# Side-chain replacements in a minibinder against a Flavobacterium response regulator

The starting design is an 85-residue minibinder that lays its third and fourth helices against a response regulator from Flavobacterium sp. The target sequence may cover just one domain of that protein.

Target: MEAKTTCVVLIEDDQAMNYFHQRLFEKQNFADSVLSFTNAAAALNEIQKLKNIKKLSIFLDLNMPQMNGWQFIEALASLKLEQDLQLQLFVLSSSVNPNDLLKAKQIPEITDYLTKPLSIEMLNTINTKHS

Starting binder: MRKKTPKEVMESIVKKAKRAVREDRRGKGVNEEIEQEMVSILAEARRENEDDDFVHALFHHLQKKRKYLSPKLYNHLVKKLVSAL

Predicted structure:
Amino acid sequence: MEAKTTCVVLIEDDQAMNYFHQRLFEKQNFADSVLSFTNAAAALNEIQKLKNIKKLSIFLDLNMPQMNGWQFIEALASLKLEQDLQLQLFVLSSSVNPNDLLKAKQIPEITDYLTKPLSIEMLNTINTKHS
Amino acid sequence: MRKKTPKEVMESIVKKAKRAVREDRRGKGVNEEIEQEMVSILAEARRENEDDDFVHALFHHLQKKRKYLSPKLYNHLVKKLVSAL
């Protein structure tokens, strides 16, 4: 009976926010590994190198000044990932934007739209709703 | 003993941050000492209340007040808030 290998990928240009979230995910034992990036291209490059991962949960900040988060989603959809990989994509924003929320609901690759900073309550909700 | 709320902790830090700006403008060069006082305030508050809701609220307040902090001090305070322990 082999334990499933799970990975969280954080994509956020604010280093302090990445550090806070990484510590939160680690404290809650949310995944077997947690990787953080301040650059979307670097994240995509590392994601396509992942091996022996059964579940990948990506938390993507939409409000990065140097990258269109929507372009990241398109690039992610173009990657050839392992067929049995469970992929979840959560998009983060500092505040609820009705236009972004509506747009996120139209994109099937997006699992949920969340506000930052993430909380333990939010992580628990993710586990019950999307596991 | 009543523990300080996240708002009260952050108000203390902002007050010290404003003093640090005034003293730097006067050429006193005491920013490092005042910065250590702010770190100590945060560290004590974090040690006295390890409730995750308290930590989350304090981080949220710290982000809201980052305009009063240098980028270096802000990052240092965040690291102290979420220390490895």

Every structure and binding effect here comes from computation, not measurement.

The binder's helix 3 puts H56 and F59 on a mostly nonpolar target patch built from M17, F20 and P117. Helix 4 covers target A16, Y19, F20 and R23. Salt bridges at the edges join binder D52 to target K27 and binder R66 to target D14. Each variant makes one replacement in the working design, meaning the best one so far.

## L85W

Here L85W raises predicted binding by a large margin. The binder's terminal leucine has no consistent contact with the target. Tryptophan lies against target F20, L24 and K27, and its backbone hydrogen bonds to R23. The broad ring probably covers nonpolar surface that leucine leaves open. W85 joins the working design.

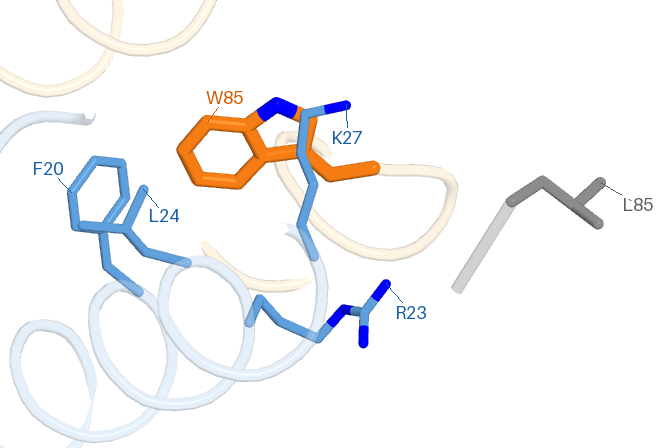
L85W beside target F20, R23, L24 and K27, with the old binder overlaid on the new pose, the old side chain gray, the new one orange and target residues blue. Only one of the repeated predictions is pictured each time, with dashes for its possible hydrogen bonds; the text goes by what most predictions agree on, which may be fewer bonds.

## Q63D

With Q63D, the binder is predicted to grip the target about the same. Glutamine only grazes target M17 and P117, while aspartate puts a negative charge near target D14. That sounds unfavorable, but water may screen the repulsion. Q63 stays.

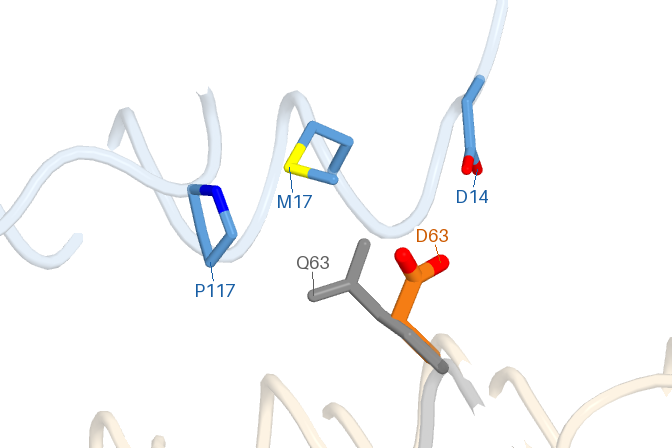
Q63D with target D14, M17 and P117.

## V78A

Compared with the working design, the binder carrying V78A shows a gain in predicted affinity. Both side chains touch target A16, but with alanine, binder F59 also reaches A16, and binder Y74 contacts and hydrogen bonds to target D14. Trimming the branched valine seems to let its neighbors settle closer. A78 is carried forward.

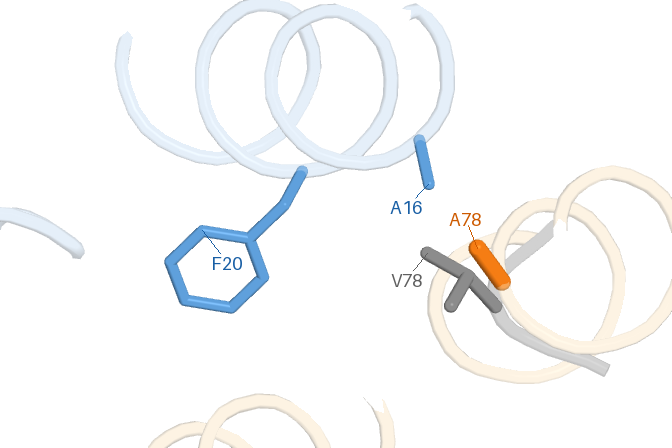
V78A with target A16 and F20.

## V82D

Here V82D sharply lowers predicted binding. Valine rests on target F20 and R23, whereas the aspartate variant gives no reliable pose to inspect. A likely cause is the cost of stripping water from a charge beside an aromatic ring, even with an arginine nearby. V82 stays.

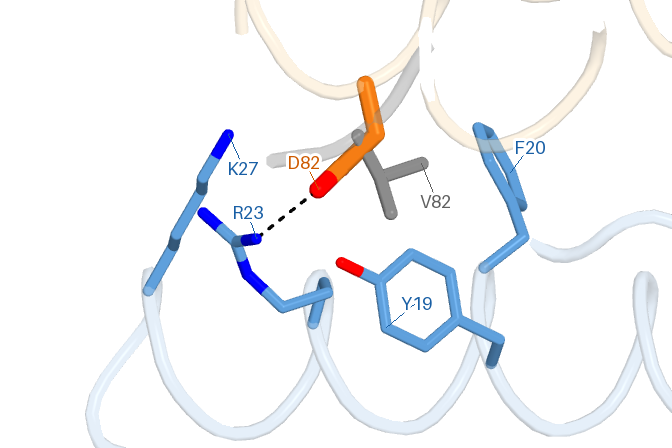
V82D with target Y19, F20, R23 and K27.

## D52E

With D52E, the modelled grip is much worse. Glutamate keeps both the salt bridge to target K27 and the contact with I120, and the backbone of binder W85 even adds a hydrogen bond to K27. These contacts don't explain the drop. D52 stays.

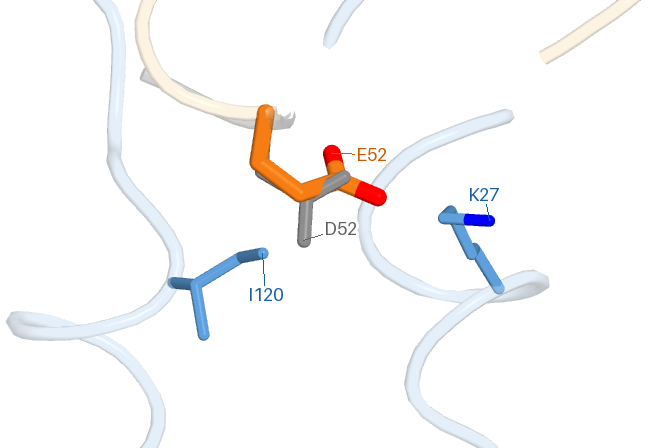
D52E with target K27 and I120.

## V82M

Against the working design, V82M shows essentially no change in predicted affinity. Methionine keeps target F20 and trades valine's R23 contact for Y19. Taken with the aspartate result, this suggests the position needs a nonpolar side chain but has some freedom in shape. Valine is kept.

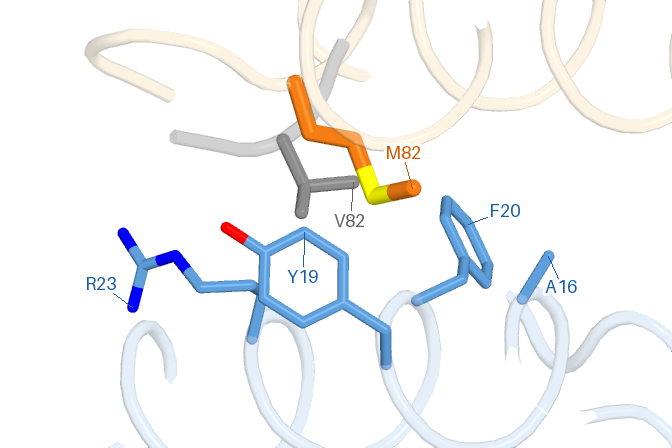
V82M with target A16, Y19, F20 and R23.

## F59W

Here F59W lowers predicted binding steeply. Phenylalanine spans target A16, M17, F20 and P117, and tryptophan holds all but P117. Binder V82 picks up target Y19, but binder H56 loses its packing on P117 and its hydrogen bonds to the backbone of P117 and L118. The bigger ring appears to push helix 3 off that target loop. F59 stays.

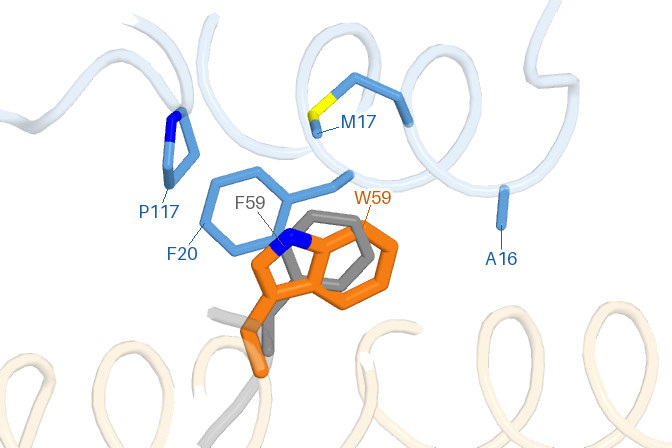
F59W with target A16, M17, F20 and P117.

## F59H

With F59H, the binder is expected to hold the target far more weakly. No trustworthy pose emerges, so the new contacts are unknown. Histidine is smaller and more polar than phenylalanine, and presumably a poor match for the greasy surface around target M17 and F20. It is not kept.

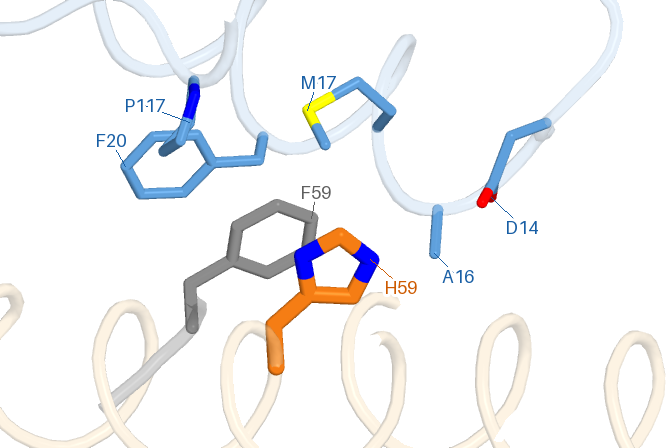
F59H with target D14, A16, M17, F20 and P117.

## F59L

Relative to the working design, F59L shows a large loss of predicted affinity. Leucine still meets target M17, F20 and P117 but misses A16. Binder Y74, N75 and A78 lose their hold on A16 too, although V82 gains target Y19. Being nonpolar seems insufficient without the ring's reach and flat shape. F59 remains.

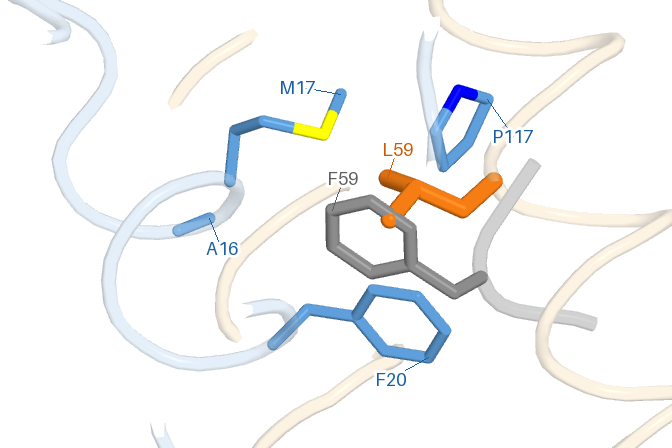
F59L with target A16, M17, F20 and P117.

## A78L

Here A78L cuts predicted binding heavily. Leucine keeps target A16 and adds Y19, which binder V82 now touches as well. However, binder F59 leaves A16, H60 leaves target P117, and Y74 loses its hydrogen bond to target D14. As with valine, bulk here probably props the surfaces apart. A78 stays.

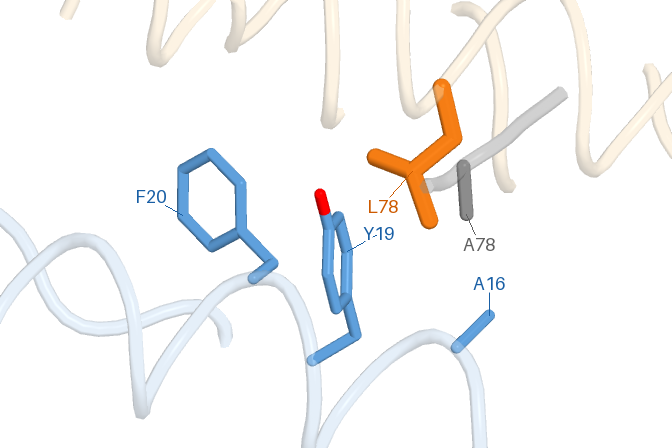
A78L with target A16, Y19 and F20.

## N75Q

With N75Q, the computed grip is about the same. Asparagine touches target Q15 and hydrogen bonds to the backbone of A16, while glutamine keeps only the Q15 contact. The salt bridge from binder R66 to target D14 also disappears, so neither polar link looks essential here. The working design is unchanged.

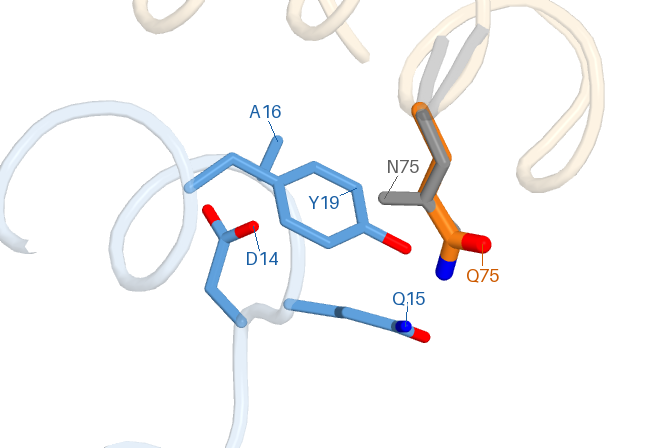
N75Q with target D14, Q15, A16 and Y19.

## H60Q

Next to the working design, H60Q leaves predicted affinity roughly unchanged. Glutamine sits on target P117 as histidine does. Binder H56 slips off P117 and Q63 off target M17, while V82 gains target Y19. Position 60 apparently doesn't need a ring. H60 stays.

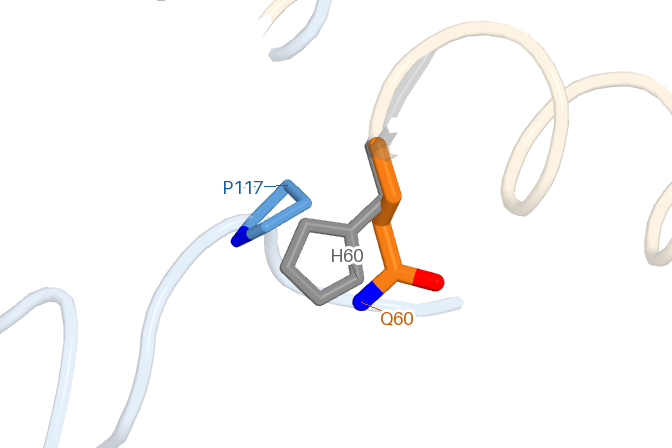
H60Q with target P117.

## N75L

Here N75L raises predicted binding. Leucine gives up asparagine's hydrogen bond and packs against both target Q15 and A16, while binder V82 gains target Y19. Since glutamine loses the same bond without benefit, the improvement plausibly comes from better nonpolar coverage of A16. L75 joins W85 and A78 in the working design.

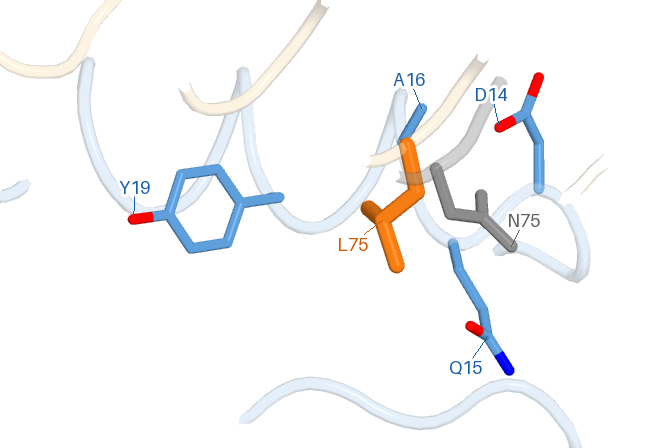
N75L with target D14, Q15, A16 and Y19.

## W85Q

With W85Q, the predicted grip weakens. Tryptophan covers target F20, R23, L24 and K27, with a backbone hydrogen bond to R23. Glutamine, like the original leucine, finds no lasting contact. It seems to take a large, flat side chain to anchor this end of the binder. W85 stays.

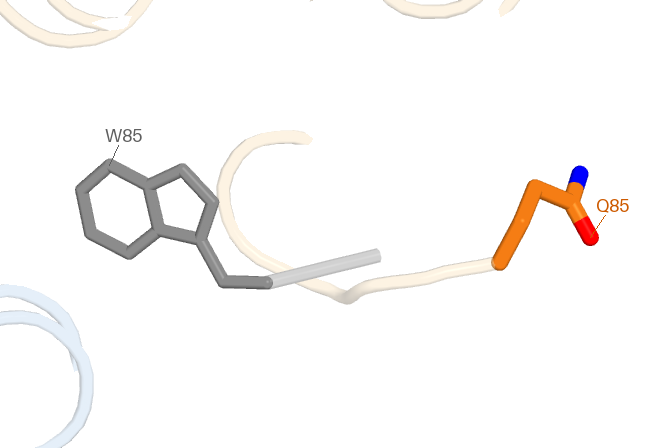
W85Q with the old binder overlaid on the new pose and no target residue near enough to draw.

## F59L with L75 in place

Compared with the working design, which now carries L75, F59L shows a loss of predicted affinity, though a milder one than before. Leucine keeps target F20 and P117 but misses A16 and M17. Binder H56 loses its contact with F20 and its hydrogen bond to the L118 backbone. In both backgrounds, leucine appears to underfill the site. F59 stays.

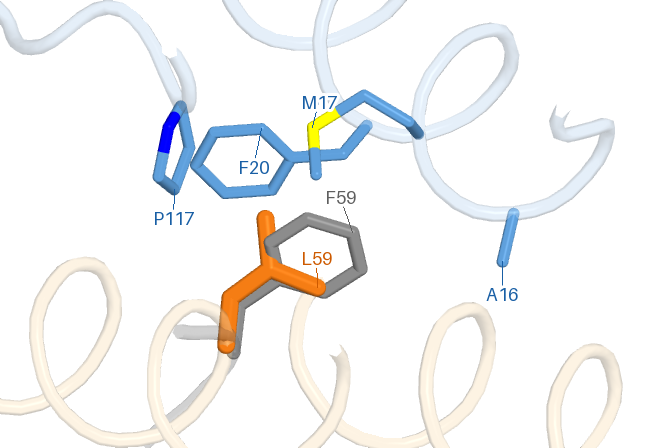
F59L with target A16, M17, F20 and P117.

## K79S

Here K79S lowers predicted binding. Lysine lies against target Y19, probably using its long hydrocarbon stem to cover the ring. Serine is much shorter and makes no stable contact. K79 is kept.

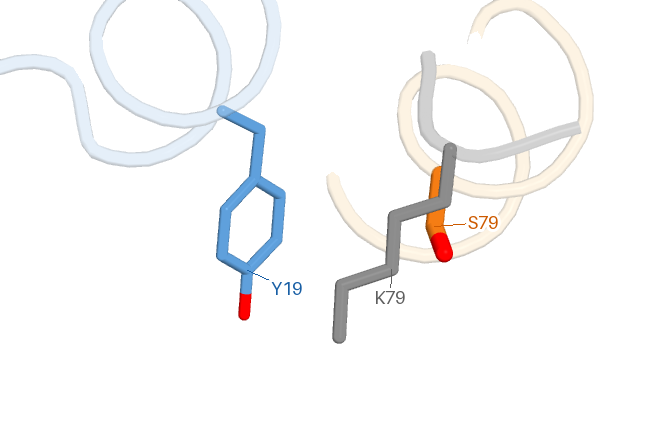
K79S with target Y19.

## D52E with L75 in place

With D52E in this background, the modelled grip is about the same. Glutamate retains the target K27 salt bridge and the I120 contact and adds packing on K27, while binder H56 loses its hydrogen bond to the target L118 backbone. The contacts don't reveal why the earlier penalty is absent. D52 stays.

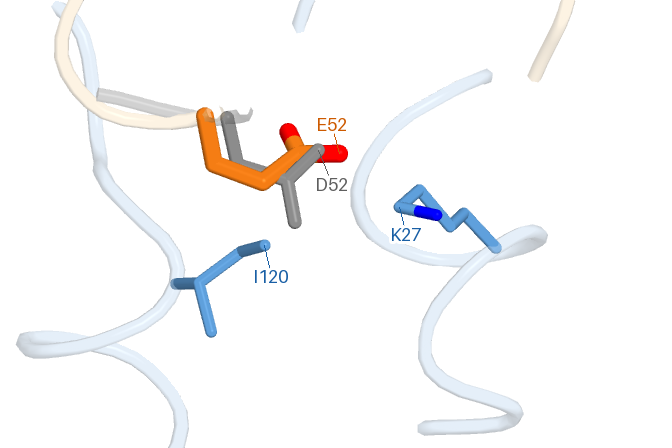
D52E with target K27 and I120.

## What the predictions favor at this target

The best design combines L85W, V78A and N75L. It has a confidently modelled interface and is predicted to bind far better than the starting design.

Final binder: MRKKTPKEVMESIVKKAKRAVREDRRGKGVNEEIEQEMVSILAEARRENEDDDFVHALFHHLQKKRKYLSPKLYLHLAKKLVSAW

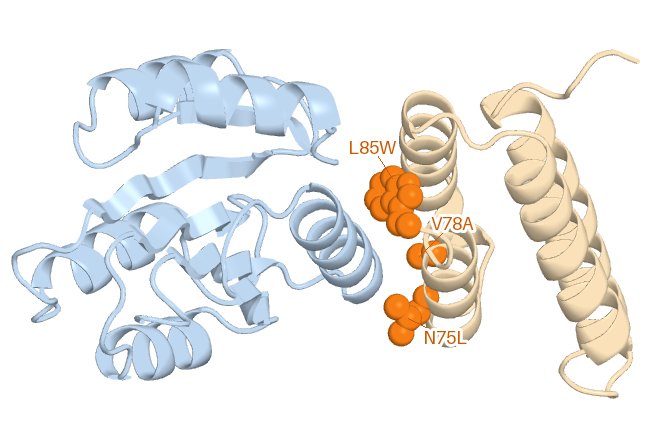
The whole final complex, with the target pale blue, the binder pale orange and the side chains that differ from the start as orange spheres.

The predictions favor close-fitting nonpolar coverage of target A16, M17, F20 and P117. Binder position 59 does best with phenylalanine, ahead of larger, smaller and more polar alternatives. Next to it, H56 hydrogen bonds to the backbone of the target's P117–L118 loop, though it is never replaced itself. Position 85 wants a broad aromatic group over target F20, R23, L24 and K27.

Along the binder's helix 4, the favored pattern is leucine at 75 over target Q15 and A16, a small alanine at 78, a long side chain such as lysine at 79 against target Y19, and valine or methionine at 82.

The polar edges look more forgiving, with binder positions 60 and 63 each tolerating the replacement tried. At 52, aspartate is the safer partner for target K27, since glutamate is neutral in one background and costly in another. The main things the predictions advise against are bulk at 78, a negative charge at 82, shortening 79 to serine, and giving up either F59 or W85.